Designing a nanobody against a tRNA methylthiotransferase domain

The target is the MTTase N-terminal domain of tRNA-2-methylthio-N(6)-dimethylallyladenosine synthase from Protochlamydia amoebophila.

Target sequence: KKFFVKTYGCQMNELDSEIMIGQLENRGLTRSHDENDADLLIFNTCSIRDLAERKVMGKLGKLGLTKQSQAIIGVTGCMANAKKDSLFQKLPHIDFVLGTNNIHDLNHVLDEVLA

Starting nanobody, numbered sequentially along the chain: QVQLVESGGGLVQAGGSLRLSCAVSGRTSRIKAMGWFRQAPGKEREFVATIFLRSGRTLYADSVKGRFTISRDTAKNMVFLQMNSLKIEDTALYYCAVAVILWGEYLIDEEDFAYWGQGTQVTVSS

The two are predicted to dock like this:
């Protein structure tokens, strides 16, 4: 299976993305730089709510409209601390959410969403 | 939309057993986990158990661990709660709930669950 990771915002998110990429590769997944060619999409965002959050919301909305819903979609990082009801109502196609303190839980979440 | 119907509640003597069932219908393809909560009169609703549907991993509240077992029948979209060694303090309205988003590795808070049943009453007598 292939995975795509897009990181928005600051240096801290880049480090968390590197950790997640390592975990995914250790599970035998191959990184893709094309979101349309991936079975797992992770969008790692910062709590800076302006530009980075709006880019993520636009991207997730597009994925829902393009029938890419066969892919597993995760949101990680600062944006993941948003209120759960708000995120579910706006983007119901998300499969998992991991906050900044829970990036190391990725393998457990993958056990629940991957075959 | 997902609809949940609990059944199997009733009156039972302390030390006895009951098995609760939860039938799930509607758009079930995105369900990630199912859980049971309970609410005793005058108290807040509390977590009882969760089962993750793909892995079968389970979580239990400390107060029921060793006595209650959550299980699933994925072919029939059903979840069960086997309650053994029942105590008077287990008296409550028991709710089935469904999560469609994995909010980390623990799904034990009400906010983690998107859809809820109407509940089934369990009454434990001395």
């Amino acid at each position: 299976k292939k995975f795509f990771v897009k990181t928005y915002g600051c240096q801290m998110n880049e480090l968390d993305s590197e950790i997640m990429i390592g975990q995914l590769e250790n599970r035998g997944l191959t990184r893709s730089h094309d979101e349309n060619d991936a079975d797992l999409l992770i969008f790692n965002t910062c709590s800076i709510r302006d530009l980075a959050e709006r880019k993520v919301m636009g991207k997730l909305g597009k994925l829902g409209l393009t029938k890419q819903s066969q892919a597993i979609i995760g949101v990680t990082g600062c944006m993941a601390n948003a209120k759960k009801d708000s995120l579910f109502q706006k983007l119901p196609h998300i499969d998992f959410v991991l906050g900044t303190n829970n990036i190391h839980d990725l393998n457990h979440v993958l056990d629940e969403v991957l075959a | 939309q997902v609809q949940l119907v609990e059944s199997g509640g009733g009156l039972v003597q302390a030390g006895g057993s009951l098995r609760l069932s939860c039938a799930v219908s509607g758009r079930t393809s995105r369900i990630k986990a199912m859980g049971w909560f309970r609410q005793a009169p005058g108290k807040e609703r509390e977590f009882v158990a969760t089962i993750f549907l793909r892995s079968g991993r389970t979580l239990y509240a400390d107060s029921v661990k060793g006595r209650f077992t959550i299980s699933r029948d994925t072919a029939k979209n059903m979840v069960f709660l086997q309650m053994n060694s029942l105590k008077i303090e287990d008296t409550a309205l028991y709710y089935c709930a469904v999560a469609v988003i994995l909010w980390g590795e623990y799904l034990i808070d009400e906010e983690d669950f998107a859809y809820w049943g109407q509940g089934t009453q369990v009454t434990v007598s001395s």

All structures and outcomes here are a model's predictions, unverified by measurement.

1. What happens when the nanobody takes I101Q, G104F and E111F together? The variant comes out far behind the start in the prediction. In CDR3, Ile101 originally rests against target Phe88, Ile94 and Phe96, Gly104 shares a backbone hydrogen bond with target Val97, and Glu111 grazes target Lys84. The variant cannot be placed reliably on the target, and no single mutation can be blamed.

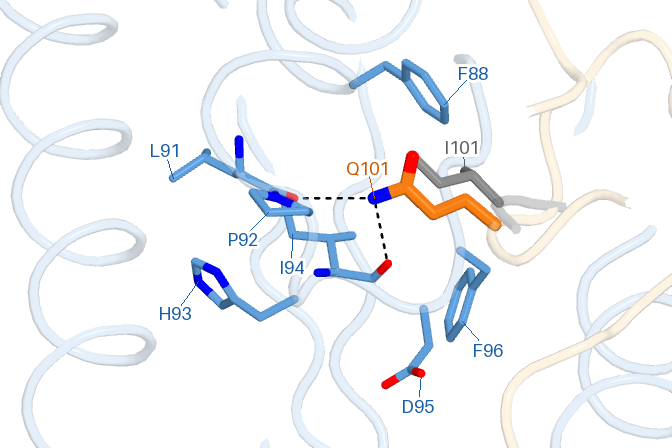
I101Q near target Phe88, Ile94 and Phe96, with the old side chain gray, the new one orange and target residues blue. Only one of the repeated predictions is pictured each time, with dashes for its possible hydrogen bonds; the description keeps to bonds found in a majority of the models.

2. How does A114S in CDR3 fare? It comes out ahead and becomes the best design so far. Serine touches target Phe88 just as alanine does, while the nanobody's Gly104 loses its backbone bond to target Val97. These contacts do not explain the gain.

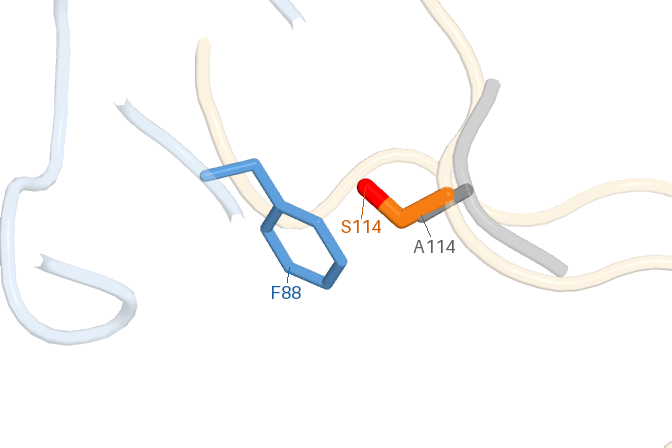
A114S beside target Phe88.

3. Does V100M in CDR3 change the picture? The prediction is about level, so Val100 stays. Both hydrophobic side chains lie against target Phe88, and methionine's extra length finds no new partner. Elsewhere, the nanobody's Lys32 and Arg54 lose some contact.

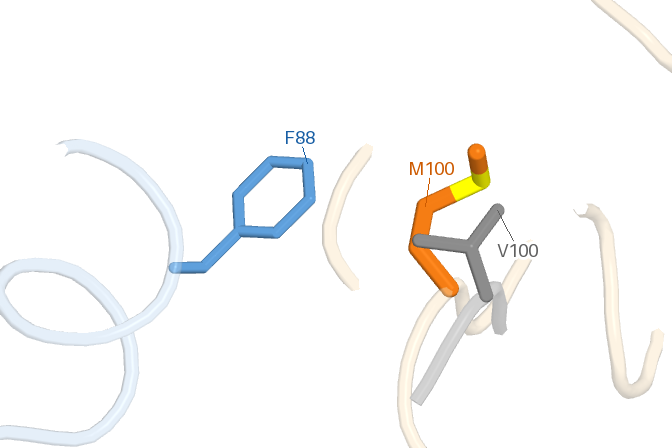
V100M beside target Phe88.

4. What about L102Y in CDR3? This variant falls behind and is dropped. Tyrosine keeps leucine's backbone hydrogen bonds to target Asp95 and Val97 and its contacts with Phe96, Val109 and Glu112. However, the nanobody's Arg54 and Ser55 each lose a hydrogen bond to target Glu112, suggesting that the bulky ring disturbs the fit of CDR2.

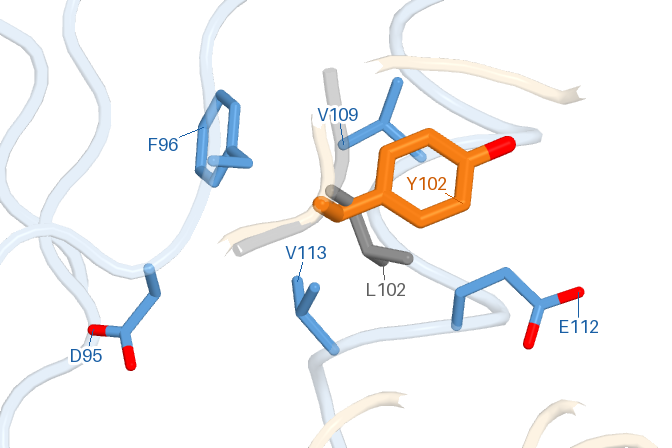
L102Y among target Phe96, Val109 and Glu112.

5. What does E105L do in CDR3? It comes out ahead in the prediction and is carried forward. The glutamate hydrogen-bonds to target His108 but sits close to the negatively charged target Asp105. Leucine touches both and reaches target Val109, and the nanobody's Gly104 regains its backbone bond. Relief from charge repulsion plausibly outweighs the lost hydrogen bond to the histidine.

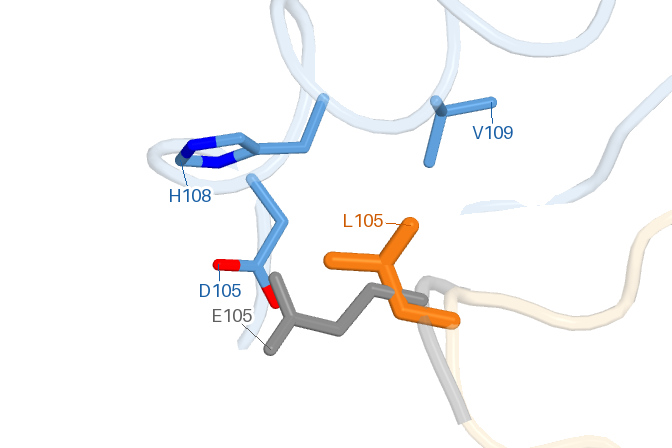
E105L near target Asp105, His108 and Val109.

6. And if that leucine becomes serine, L105S? The two finish about even, and Leu105 remains. Serine gives up target Val109, still touches His108 and hydrogen-bonds to Asp105. Since a small polar residue does as well, the earlier gain probably owes more to removing the negative charge than to adding hydrophobic surface.

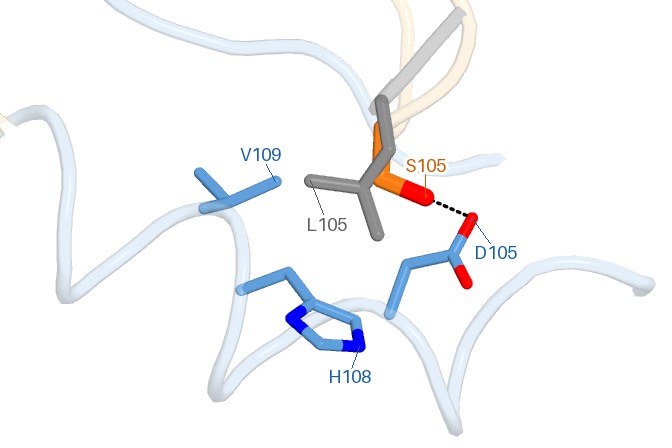
L105S near target Asp105, His108 and Val109.

7. How do K32I, W103D and D112Y fare together? They land far behind and are discarded. They remove two salt bridges, from Lys32 in CDR1 to target Asp95 and from Asp112 in CDR3 to target Lys84. Also gone is the nanobody's Trp103, which lies against target Lys84, Leu87 and Val97. No trustworthy arrangement of the complex emerges, and the three effects cannot be separated.

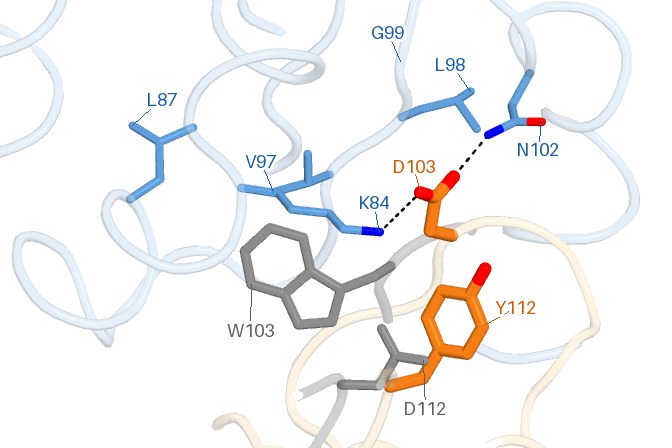
W103D and D112Y near target Lys84, Leu87 and Val97.

8. What follows from shortening an acidic CDR3 side chain with E111D? The prediction hardly moves, so Glu111 is retained. Aspartate keeps the contact with target Lys84 and adds a salt bridge to it. That lysine already pairs with the nanobody's Asp112, so a second partner may offer little.

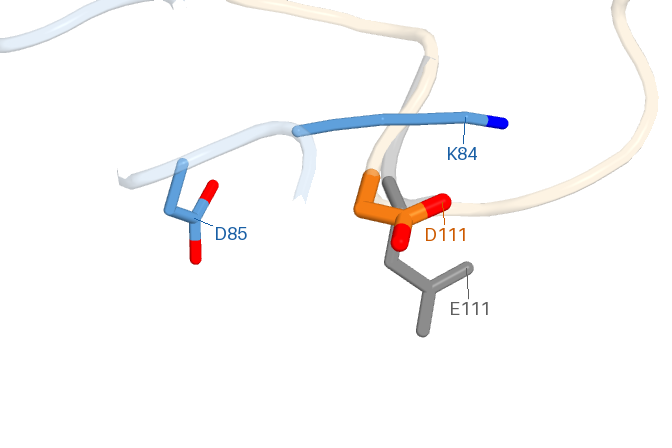
E111D near target Lys84 and Asp85.

9. Where does V100I leave the design? It comes out about level and is not adopted. Valine sits against target Phe88, whereas isoleucine only brushes Phe88, Pro92, Ile94 and Asp95. As with methionine, a larger hydrophobic residue brings no evident benefit.

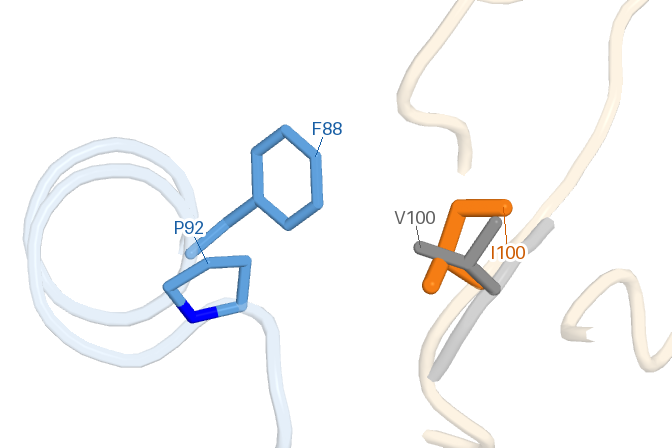
V100I near target Phe88 and Pro92.

10. What is the effect of L102S? The variant comes out behind, and Leu102 stays. Serine preserves the backbone bonds to target Asp95 and Val97 and still touches Phe96, but loses Glu112 and Val113. Taken with the tyrosine result, this suggests a site that needs filling but has limited room.

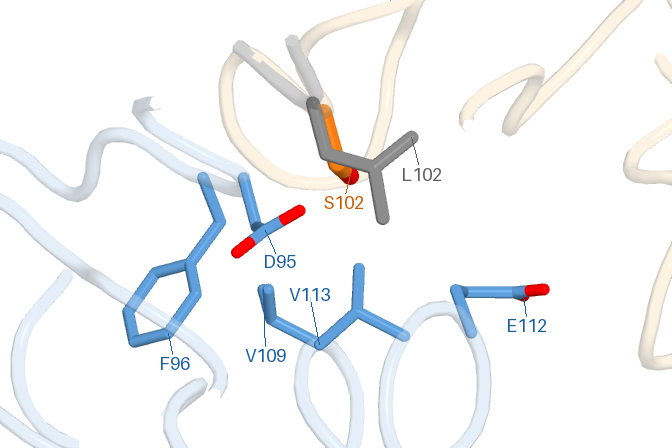
L102S among target Phe96, Glu112 and Val113.

11. How does S55Y in CDR2 compare? It trails the best design so far in the prediction and is set aside. Serine hydrogen-bonds to target Glu112, while tyrosine leans against target Asp111 instead. Its hydroxyl, at the end of a long ring, is probably too far out to replace that bond.

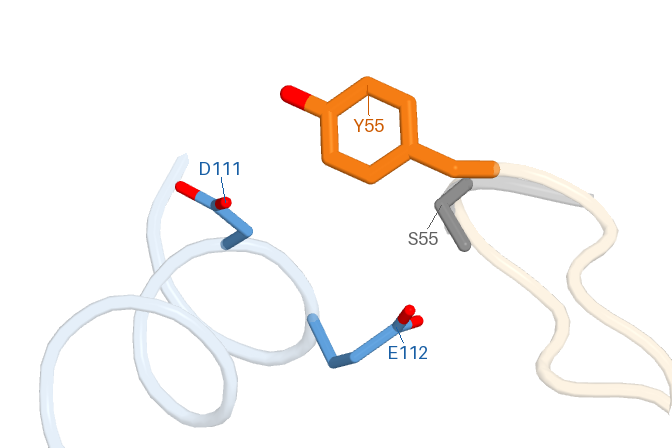
S55Y near target Asp111 and Glu112.

12. What happens with W103E alone? It comes out far behind, so Trp103 is kept. Glutamate forms a salt bridge with target Lys84 and still touches Val97, but loses Leu87. The charge pair apparently cannot replace a broad ring covering hydrophobic side chains and the lysine's carbon stem.

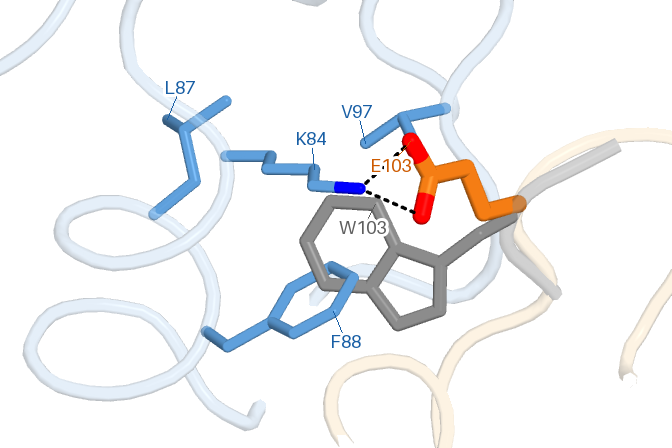
W103E among target Lys84, Leu87 and Val97.

13. What does D112V do to the nanobody? The prediction is roughly unchanged, and Asp112 remains. Valine trades the salt bridge to target Lys84 for simple contact with that residue, so this charge pair seems dispensable.

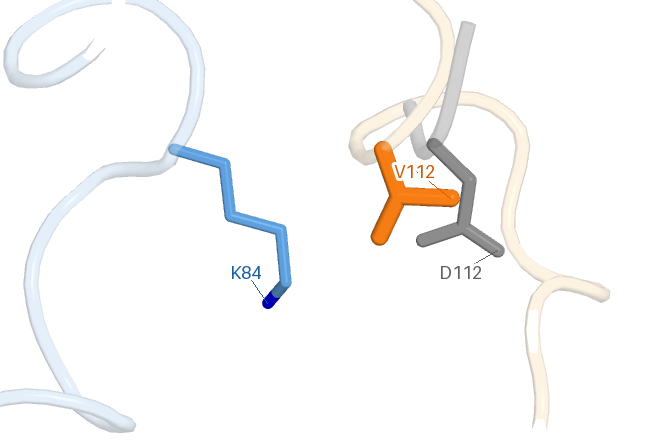
D112V beside target Lys84.

14. Does R54H in CDR2 make a difference? It finishes about even and is not kept. Arginine hydrogen-bonds to the backbone of target Glu112 and touches Leu114 and Ala115. Histidine bonds to the backbone of Leu114 instead, while touching Glu112 and Ala115. One backbone bond appears to substitute for the other.

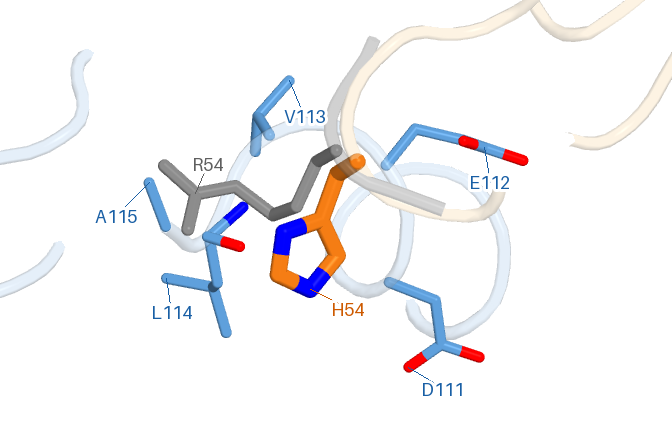
R54H near target Glu112, Leu114 and Ala115.

15. How does the combination S55T, L105K and I108T do? It comes out ahead in the prediction and becomes the best design so far. Thr55 keeps serine's hydrogen bond to target Glu112 and also nestles against it. Lys105 gives up target Val109 but hydrogen-bonds through its backbone to target Asp105, whose charge it may complement, though no salt bridge appears. Nanobody position 108, in CDR3, has no lasting target contact either way. Elsewhere, the nanobody's Trp103 gains a backbone bond to target Asn102, while Gly104 loses its bond to Val97. No one mutation can take the credit.

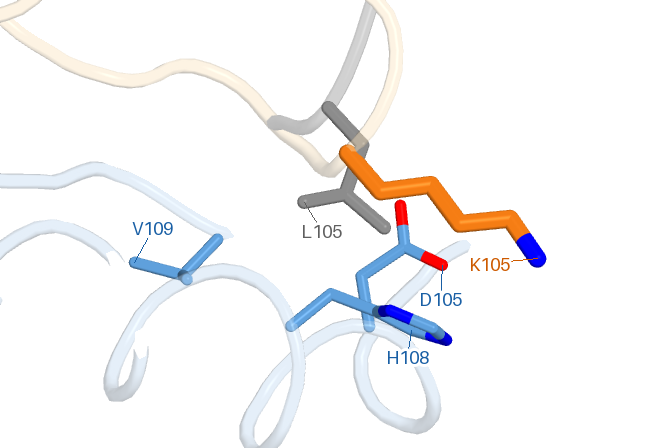
L105K near target Asp105, His108 and Val109.

16. What comes of T55S, W103S and K105E together? The variant drops far behind and is discarded. Ser55 still bonds to target Glu112, but Ser103 only skims the surface that tryptophan covers, and Glu105 puts a negative charge back beside target Asp105. The nanobody's Val100, Ser114 and Tyr115 all lose touch with target Phe88. Earlier variants make the lost ring and the repulsion plausible causes, though neither is isolated here.

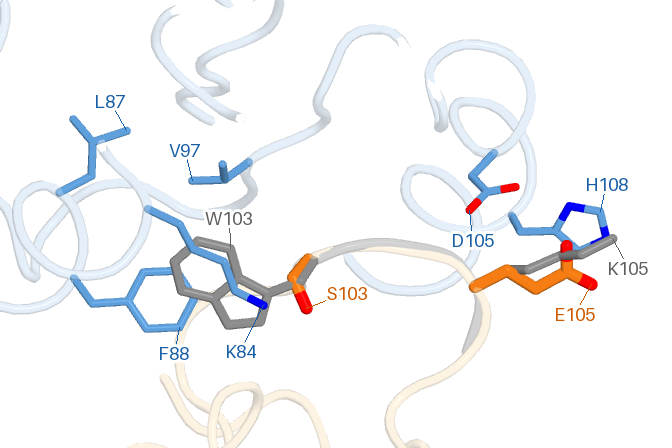
W103S and K105E near target Lys84, Leu87, Val97 and Asp105.

17. What about R57K in CDR2? It draws roughly level in the prediction, and Arg57 stays. The salt bridge shifts from target Glu112 to target Asp111, so either positive side chain seems able to find an acidic partner.

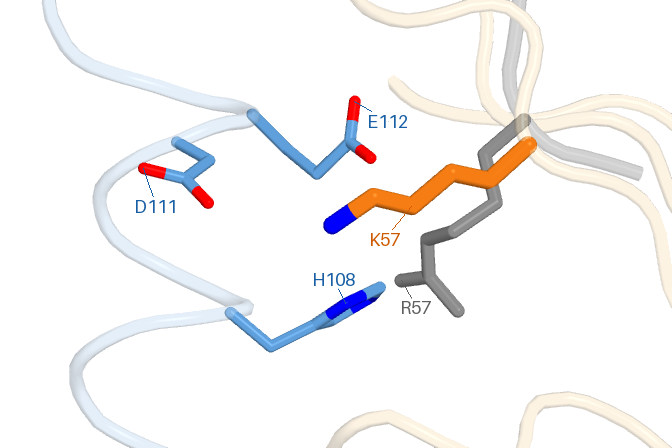
R57K near target Asp111 and Glu112.

18. How does L102M fare? It comes out about even, leaving Leu102 in place. Methionine keeps the backbone bonds to target Asp95 and Val97 and the contacts with Val109 and Glu112, and adds Phe96. A flexible hydrophobic chain near leucine's size appears to fit equally well.

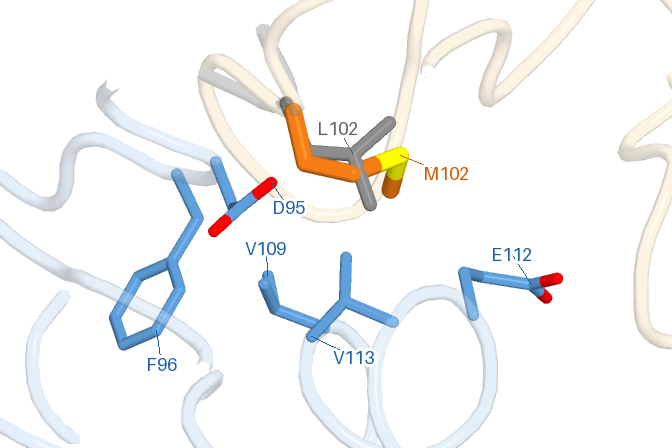
L102M among target Phe96, Val109 and Glu112.

The best design overall comes from variant 15 and carries S55T, E105K, I108T and A114S. It comes out far ahead of the start, with a confidently predicted interface.

Final sequence: QVQLVESGGGLVQAGGSLRLSCAVSGRTSRIKAMGWFRQAPGKEREFVATIFLRTGRTLYADSVKGRFTISRDTAKNMVFLQMNSLKIEDTALYYCAVAVILWGKYLTDEEDFSYWGQGTQVTVSS

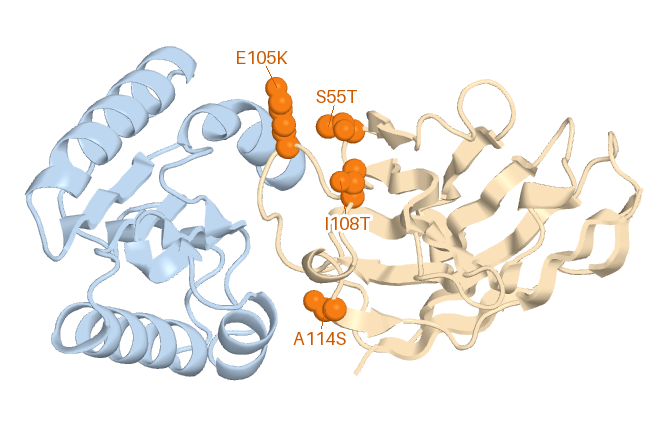
The whole final complex, with the target pale blue, the nanobody pale orange and side chains that differ from the start as orange spheres.

What does this target want from a binder? The predictions favor a CDR3 that pairs its backbone with target Asp95 and Val97 and covers the nearby hydrophobic surface. At nanobody position 103, they favor tryptophan over target Lys84, Leu87 and Val97, and every variant replacing it falls far behind. Position 102 suits leucine or methionine, while serine and tyrosine are best avoided. Position 105, facing target Asp105, does well with a neutral or positive residue, and glutamate is disfavored. In CDR2, position 55 suits a small hydroxyl side chain that bonds to target Glu112, rather than tyrosine.

Around target Phe88, the predictions favor serine over alanine at nanobody position 114, for unclear reasons, and accept valine, isoleucine or methionine at 100. The nanobody's Ile101 also rests on this patch, and its Arg30 and Lys32 form salt bridges with target Asp95, but none of these three is tested alone. Nanobody positions 54, 57, 111 and 112 tolerate the single mutations tried, and adding or removing a salt bridge to target Lys84 from 111 or 112 makes little predicted difference.